A phenylalanine on a strand of the target, a GIY-YIG domain-containing protein from the Bacteroidota/Chlorobiota group, lay at the heart of the site covered by a nanobody (VHH). All structures and outcomes described here reflect how a computational prediction saw the interface, and none was measured in a laboratory.

Target sequence: MFDELEKYKQKDHFFFMGEEEEIYSVCNAPRAESGVYIVYALQGGGIELVYIGSSGKVNNKGKIRHQLGGLYDEIVGLHMFAKETRKKSLGQKLKAEKIEALDVYWYVTLDSENKDIPLFVKATIMQRFYEMSGRLPRWNKEF

Starting nanobody: DVQLVESGGGLVQPGGSLRLSCAASESISSGAWSAWYRQGPGEQRELVAVISSKGRTFYADSVKGRFTISRDNAKNMVYLLMSNLRPEDTAVYYCNRQGATPWGQGTQVTVSS

Folding the sequences together gives this model.
Amino acid sequence: MFDELEKYKQKDHFFFMGEEEEIYSVCNAPRAESGVYIVYALQGGGIELVYIGSSGKVNNKGKIRHQLGGLYDEIVGLHMFAKETRKKSLGQKLKAEKIEALDVYWYVTLDSENKDIPLFVKATIMQRFYEMSGRLPRWNKEF
Amino acid sequence: DVQLVESGGGLVQPGGSLRLSCAASESISSGAWSAWYRQGPGEQRELVAVISSKGRTFYADSVKGRFTISRDNAKNMVYLLMSNLRPEDTAVYYCNRQGATPWGQGTQVTVSS
């Protein structure tokens, strides 16, 4: 949990509990909003932060460029994985790693109160993770 | 809009048991996941247990084998049965359910000899 994310008013989380579910059926992230998301893996009674992601951009005219489907599609499209591995079901990927569930937190960083560029917020929390652990989250291959 | 109210906490000796209850102000979809969290003195809120829409469960290591999450769909209730309580289980316990506004007042559990 990152304290600096608590200021965002539009935020929530959801659980994905393995191969009997589809992530699109449990994902409650907004389809027209931009921000960051954090994926926690629940395994063997432990909880590990495994991915930090974002959706949405700001262009050189100051215009917000929501990706089609916003945070929802970024998460449901499994962008936490490399494109070549996205064909496998999420349940199969989790079973292979012996992960029992995901807990996914998302935060809208561009709204009426906050004009924080999603990539900047992502980079800030990635830097904090790196300072605390000496590495990136294990699903963030490079940054 | 949907509010959650936790109850069933109290003062108990080590080795004792309590059952926590989570009531919703309105009906919640039967397909909802439900979870219990706790926050001890000076600590961050931590996940204790989750039950999925299909009845699958996850427990944190610190409570596995001692706590049981369950639900009663007819009464729109979620429970946490806590057995063999230890001083380190002392915390405010919060429920969280899909579709409900998170973090009510919680219910205090105090385990002391």
């Amino acid at each position: 949990m990152f304290d600096e994310l608590e200021k965002y008013k539009q935020k929530d989380h959801f659980f994905f509990m393995g191969e009997e579910e589809e992530i699109y059926s449990v994902c409650n992230a907004p389809r027209a909003e931009s921000g960051v998301y954090i994926v926690y893996a629940l395994q063997g009674g432990g909880i590990e932060l495994v991915y930090i992601g974002s959706s949405g951009k700001v262009n050189n005219k100051g215009k917000i460029r929501h990706q089609l489907g916003g945070l929802y599609d970024e998460i449901v499209g499994l962008h936490m994985f490399a494109k070549e591995t996205r064909k496998k079901s999420l349940g199969q990927k989790l079973k292979a790693e012996k992960i029992e569930a995901l807990d996914v937190y998302w935060y809208v960083t561009l709204d009426s109160e906050n004009k924080d560029i999603p990539l900047f917020v992502k980079a800030t929390i990635m830097q904090r993770f790196y300072e605390m652990s000496g590495r990136l989250p294990r699903w963030n291959k490079e940054f | 809009d949907v509010q959650l109210v936790e109850s069933g906490g109290g003062l108990v000796q080590p080795g004792g048991s309590l059952r926590l209850s989570c009531a919703a102000s309105e009906s919640i979809s039967s397909g909802a996941w439900s979870a219990w969290y706790r926050q001890g003195p000076g600590e961050q809120r931590e996940l204790v247990a989750v039950i999925s829409s299909k009845g699958r469960t996850f427990y944190a290591d610190s409570v596995k084998g001692r706590f049981t999450i369950s639900r009663d769909n007819a009464k729109n209730m979620v429970y946490l049965l806590m057995s063999n309580l230890r001083p380190e289980d002392t915390a405010v316990y919060y429920c969280n359910r899909q579709g409900a506004t998170p973090w009510g007042q919680g219910t205090q559990v105090t385990v002391s000899s």

Residues are numbered sequentially along each chain, not by an antibody scheme. That phenylalanine, target Phe15, was surrounded by binder Trp33, Ala35, Leu47 and Val50. The site also took in target His13, Met17, Leu42, Ile47, Glu100, Tyr105 and a loop at Gly45. Each step altered the current lead, the best design up to that point, and was compared with it.

## Step 1: p.Ala35Ile

Binder Ala35, in CDR1, rested against target Phe15. Replacing it with isoleucine gave a large predicted loss, and the change was dropped. The variant could not be placed reliably on the target, so its contacts were unknown. A space that suited a methyl group probably had no room for a branched side chain.

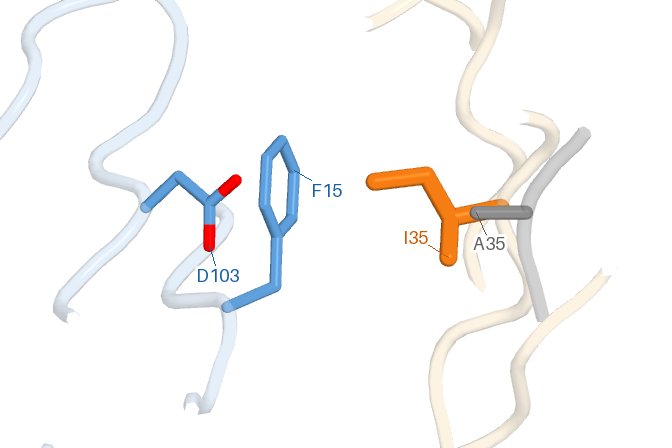
The p.Ala35Ile change, with the old side chain in gray, the new one in orange, and target Phe15 and Asp103 in blue. Here and below, any dashes link polar atoms that lie close in one sampled model; the text goes by what most predictions agree on, which may be fewer bonds.

## Step 2: p.Val50Gln

Glutamine replaced binder Val50, a CDR2 residue touching target Phe15 and Met17. Predicted affinity decreased sharply, and valine stayed. No dependable complex emerged, but a longer side chain ending in a polar amide was plausibly a poor fit between these hydrophobic neighbors.

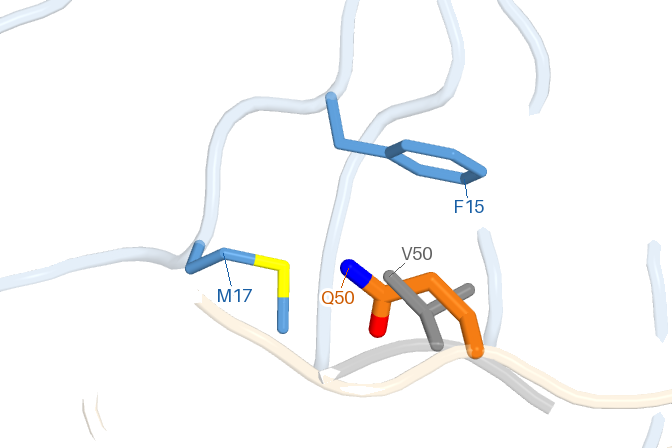
The p.Val50Gln change beside target Phe15 and Met17.

## Step 3: p.Phe58Lys

The ring of binder Phe58, in CDR2, lay against target Leu42, Gly45 and Glu100. Lysine in its place was strongly disfavored by the calculation and was discarded. The nanobody's position became uncertain. Although lysine could in principle pair with Glu100, its thin, flexible chain probably could not replace a broad aromatic face.

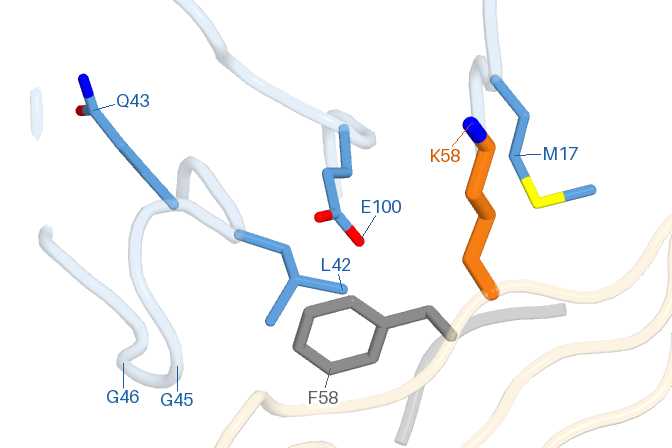
The p.Phe58Lys change among target Met17, Leu42, Gly45 and Glu100.

## Step 4: p.Tyr59Arg

Binder Tyr59, in CDR2, only grazed target Gly45. With arginine there, computed binding was about the same, so the starting design remained the current lead. Arginine touched Gly45 just as lightly. Elsewhere, binder Lys54 met target Glu20 and binder Arg56 formed a salt bridge with it, showing that added contacts need not bring a predicted gain.

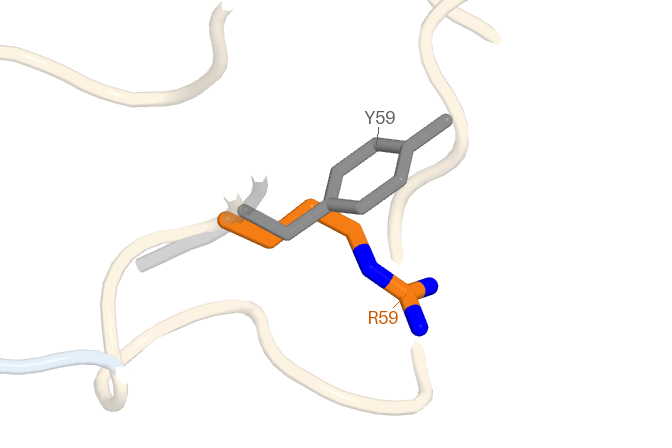
The p.Tyr59Arg change, with no target residue near enough to draw.

## Step 5: p.Arg56Lys

Binder Arg56, in CDR2, donated a hydrogen bond to the backbone of target Met17. When it became lysine, predicted affinity increased, and the variant became the current lead. Lys56 kept that bond, added one to the backbone of target Glu100 and leaned against Met17. Both side chains are positive, so the benefit likely came from geometry, with a compact amine fitting between backbone carbonyls better than a wide guanidinium group.

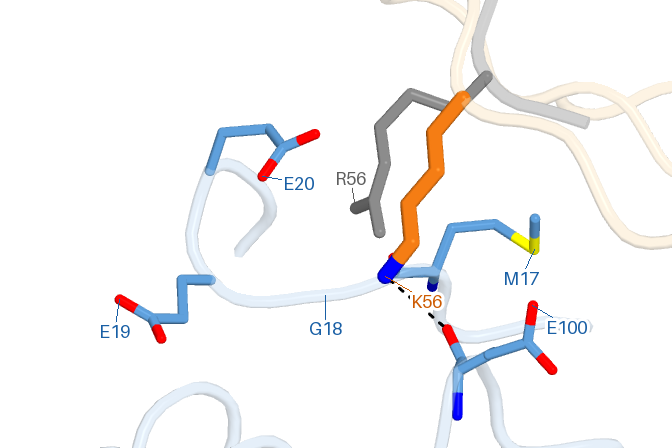
The p.Arg56Lys change near target Met17, Gly18, Glu19, Glu20 and Glu100.

## Step 6: p.Phe58Trp

In the current lead, binder Phe58 contacted target Leu42, Gln43, Gly45 and Glu100. Tryptophan at this position was favored by the calculation and was carried forward alongside Lys56. Trp58 gave up Gln43, kept the other contacts and reached target Gly46 and Ile47. Its larger ring system probably covered this patch more fully, since glycines leave the backbone accessible to a flat side chain.

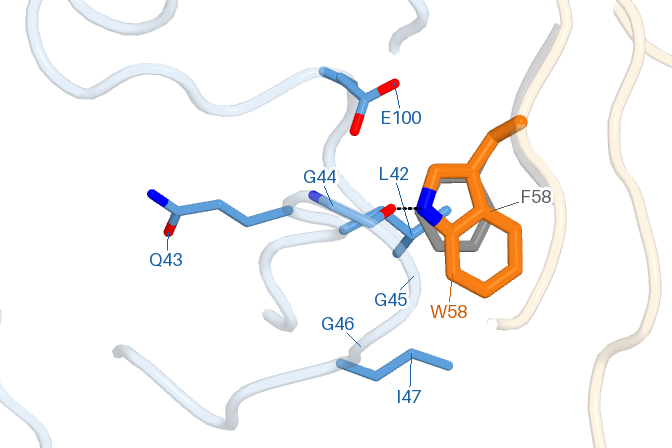
The p.Phe58Trp change with target Leu42 through Ile47 and Glu100.

## Step 7: p.Trp58Asn

Binder Trp58, spanning target Leu42, Gly45, Gly46, Ile47 and Glu100, was changed to asparagine. Computed binding went down steeply, and tryptophan was retained. The prediction settled on no trustworthy arrangement. A small polar amide presumably could not cover the nonpolar surface that the indole had buried.

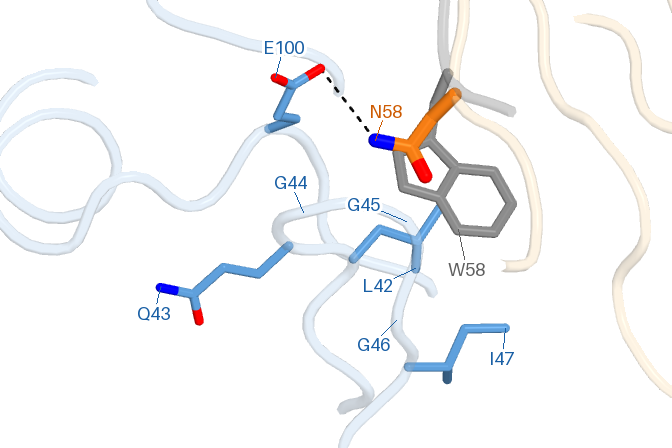
The p.Trp58Asn change with target Leu42 through Ile47 and Glu100.

## Step 8: p.Trp58Leu

Leucine was next substituted for binder Trp58, which lay across target Leu42, Gly45 through Ile47, and Glu100. The result was a large predicted loss, leaving the current lead in place. Leu58 touched only target Met17 and Glu100, and binder Lys56 lost its hydrogen bonds to their backbone. New contacts, from binder Tyr37 to target His13 and Asp103 and from binder Gln44 to target Met1, did not compensate. Hydrophobicity without a broad ring was apparently insufficient.

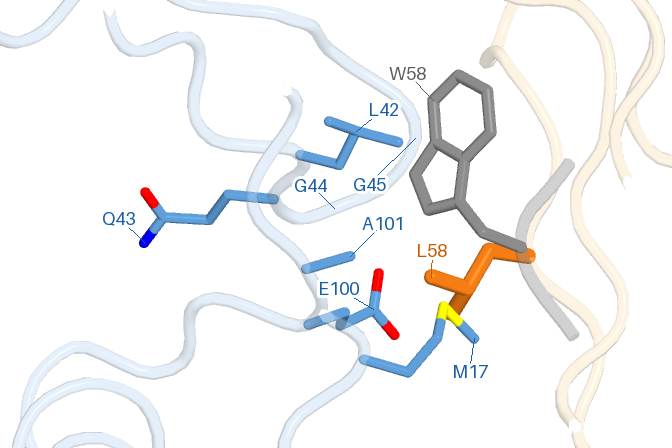
The p.Trp58Leu change among target Met17, Leu42, Gly45 and Glu100.

## Step 9: p.Ala35Phe

This step put phenylalanine in place of binder Ala35, whose methyl group met target Phe15. The calculation strongly disfavored it, and alanine stayed. Phe35 touched target His13 as well as Phe15, but the hydrogen bond from binder Asn96, in CDR3, to His13 disappeared. As with isoleucine, the added bulk probably crowded a snug part of the interface.

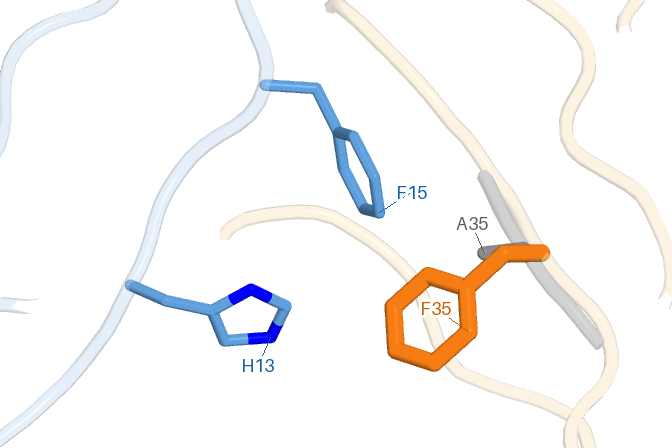
The p.Ala35Phe change beside target His13 and Phe15.

## Step 10: p.Ser52Asp

Binder Ser52, in CDR2, sat against target Met17. With aspartate there, predicted affinity decreased, and the change was set aside. Asp52 preserved the Met17 contact but brought a negative charge close to target Glu21. Repulsion between the carboxylates was the likely cost.

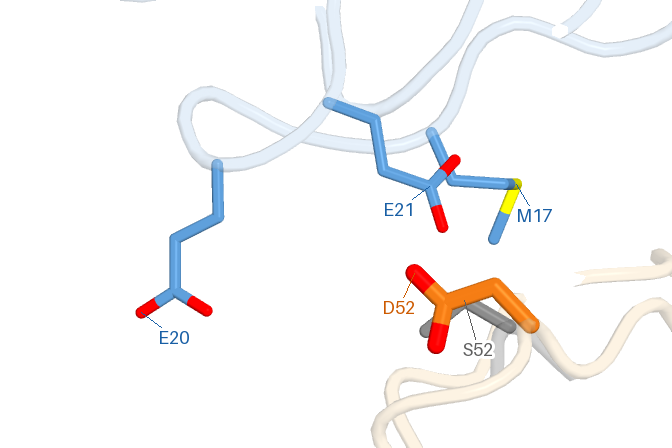
The p.Ser52Asp change near target Met17, Glu20 and Glu21.

## Step 11: p.Tyr59Gly

Glycine replaced binder Tyr59, which had only glancing contact with target Gly45. Predicted affinity was essentially unchanged, and the current lead kept its tyrosine. Gly59 brushed target Gly44 and Gly45. Together with the arginine result, this suggested that the side chain here contributed little to the interface.

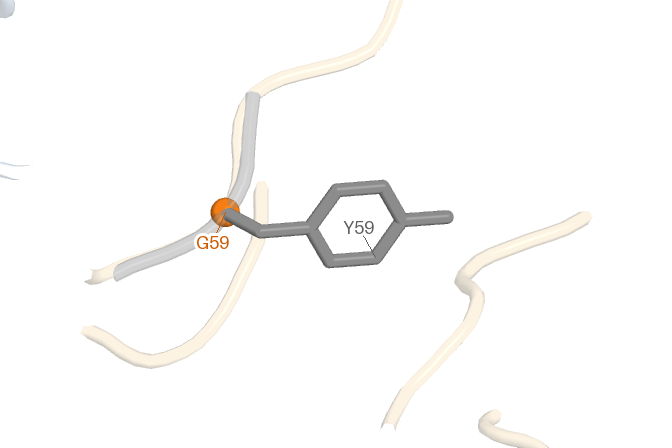
The p.Tyr59Gly change, with no target residue within drawing distance.

## Step 12: p.Val50Met

Binder Val50, nestled against target Phe15 and Met17, was exchanged for methionine. Computed binding went far down, so valine was kept. Met50 touched the same target residues, but binder Lys56 lost its hydrogen bonds to the backbone of target Met17 and Glu100. Methionine and glutamine are both longer than valine, suggesting that extra length disturbed the fit even when the side chain was nonpolar.

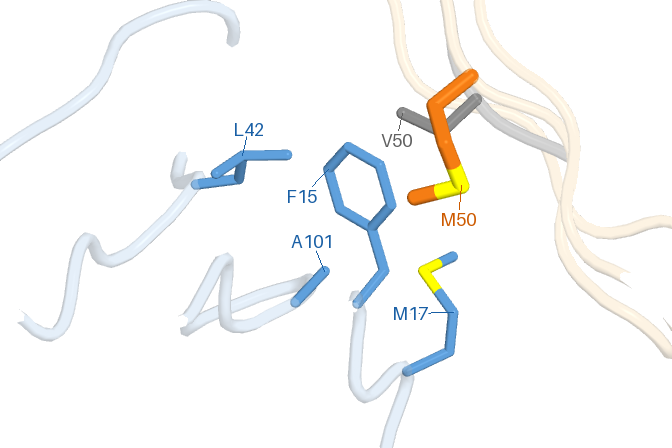
The p.Val50Met change among target Phe15, Met17, Leu42 and Ala101.

## Step 13: p.Trp58Gln

Glutamine took the place of binder Trp58, whose indole covered target Leu42, Gly45, Gly46, Ile47 and Glu100. Predicted affinity decreased greatly, and the change was not adopted. The modelled complex was too uncertain for its contacts to be read. Although longer than asparagine, glutamine likewise lacked the aromatic surface that this patch seemed to need.

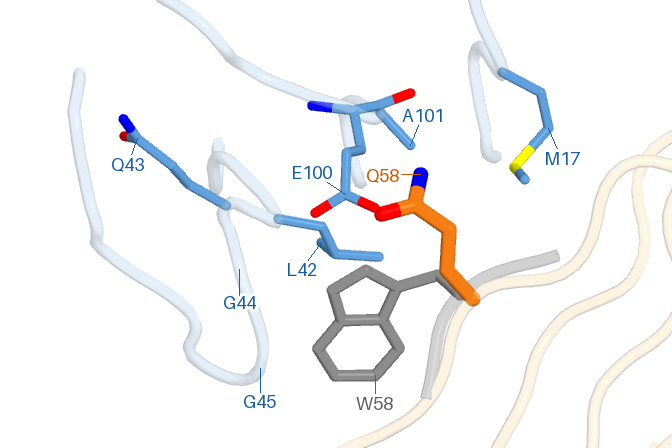
The p.Trp58Gln change, overlaid on the earlier design's pose, with target Met17, Leu42, Gly45 and Glu100.

## Step 14: p.Lys56Val

Binder Lys56 lay along target Met17 and hydrogen-bonded to the backbone there and at target Glu100. Changing it to valine brought a predicted loss, so lysine remained. Val56 scarcely reached Met17, and the hydrogen bonds were gone. A short side chain with no donor group probably could not secure this edge of the site.

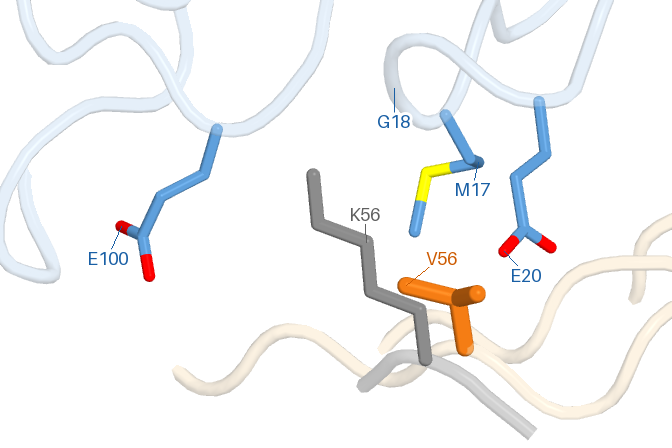
The p.Lys56Val change near target Met17, Gly18, Glu20 and Glu100.

## Step 15: p.Lys56Pro

Proline was tried in place of binder Lys56, the link to the backbone of target Met17 and Glu100. It was disfavored by the calculation, and the current lead stood. Pro56 made only faint contact with Met17. Proline can also constrain a loop, but the similar result with valine pointed to lost reach and hydrogen bonding as the simpler explanation.

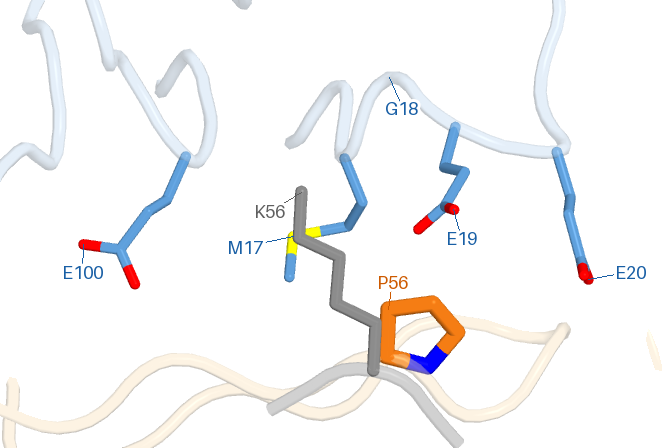
The p.Lys56Pro change near target Met17, Gly18, Glu19, Glu20 and Glu100.

## What the predictions favored

The best design overall was p.Arg56Lys/p.Phe58Trp, a large predicted gain over the starting nanobody, and its interface was modelled with confidence.

Final nanobody: DVQLVESGGGLVQPGGSLRLSCAASESISSGAWSAWYRQGPGEQRELVAVISSKGKTWYADSVKGRFTISRDNAKNMVYLLMSNLRPEDTAVYYCNRQGATPWGQGTQVTVSS

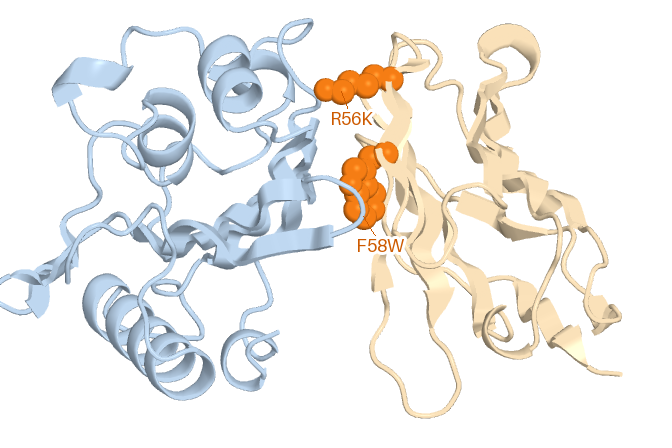
The whole final complex, with the target in pale blue, the binder in pale orange and the p.Arg56Lys/p.Phe58Trp side chains as orange spheres.

The modelled interface centered on target Phe15, enclosed by binder Trp33, Ala35, Leu47 and Val50. Around it, binder Asn96 hydrogen-bonded to target His13, binder Asp61 paired backbone to backbone with target Gly45, and binder Lys54 touched target Glu20. Positions 33, 47, 54, 61 and 96 were never varied, so their preferences remained unknown.

The predictions favored a broad aromatic side chain at binder position 58, tryptophan above phenylalanine, to cover target Leu42 and the stretch from Gly45 to Ile47. At position 56 they favored lysine, whose amine reached the backbone of target Met17 and Glu100. Against target Phe15 they preferred compact nonpolar residues, alanine at 35 and valine at 50, while position 59 tolerated very different replacements. They disfavored added bulk at 35, added length at 50, a negative charge at 52 near target Glu21, short side chains without a donor at 56, and every nonaromatic residue tried at 58.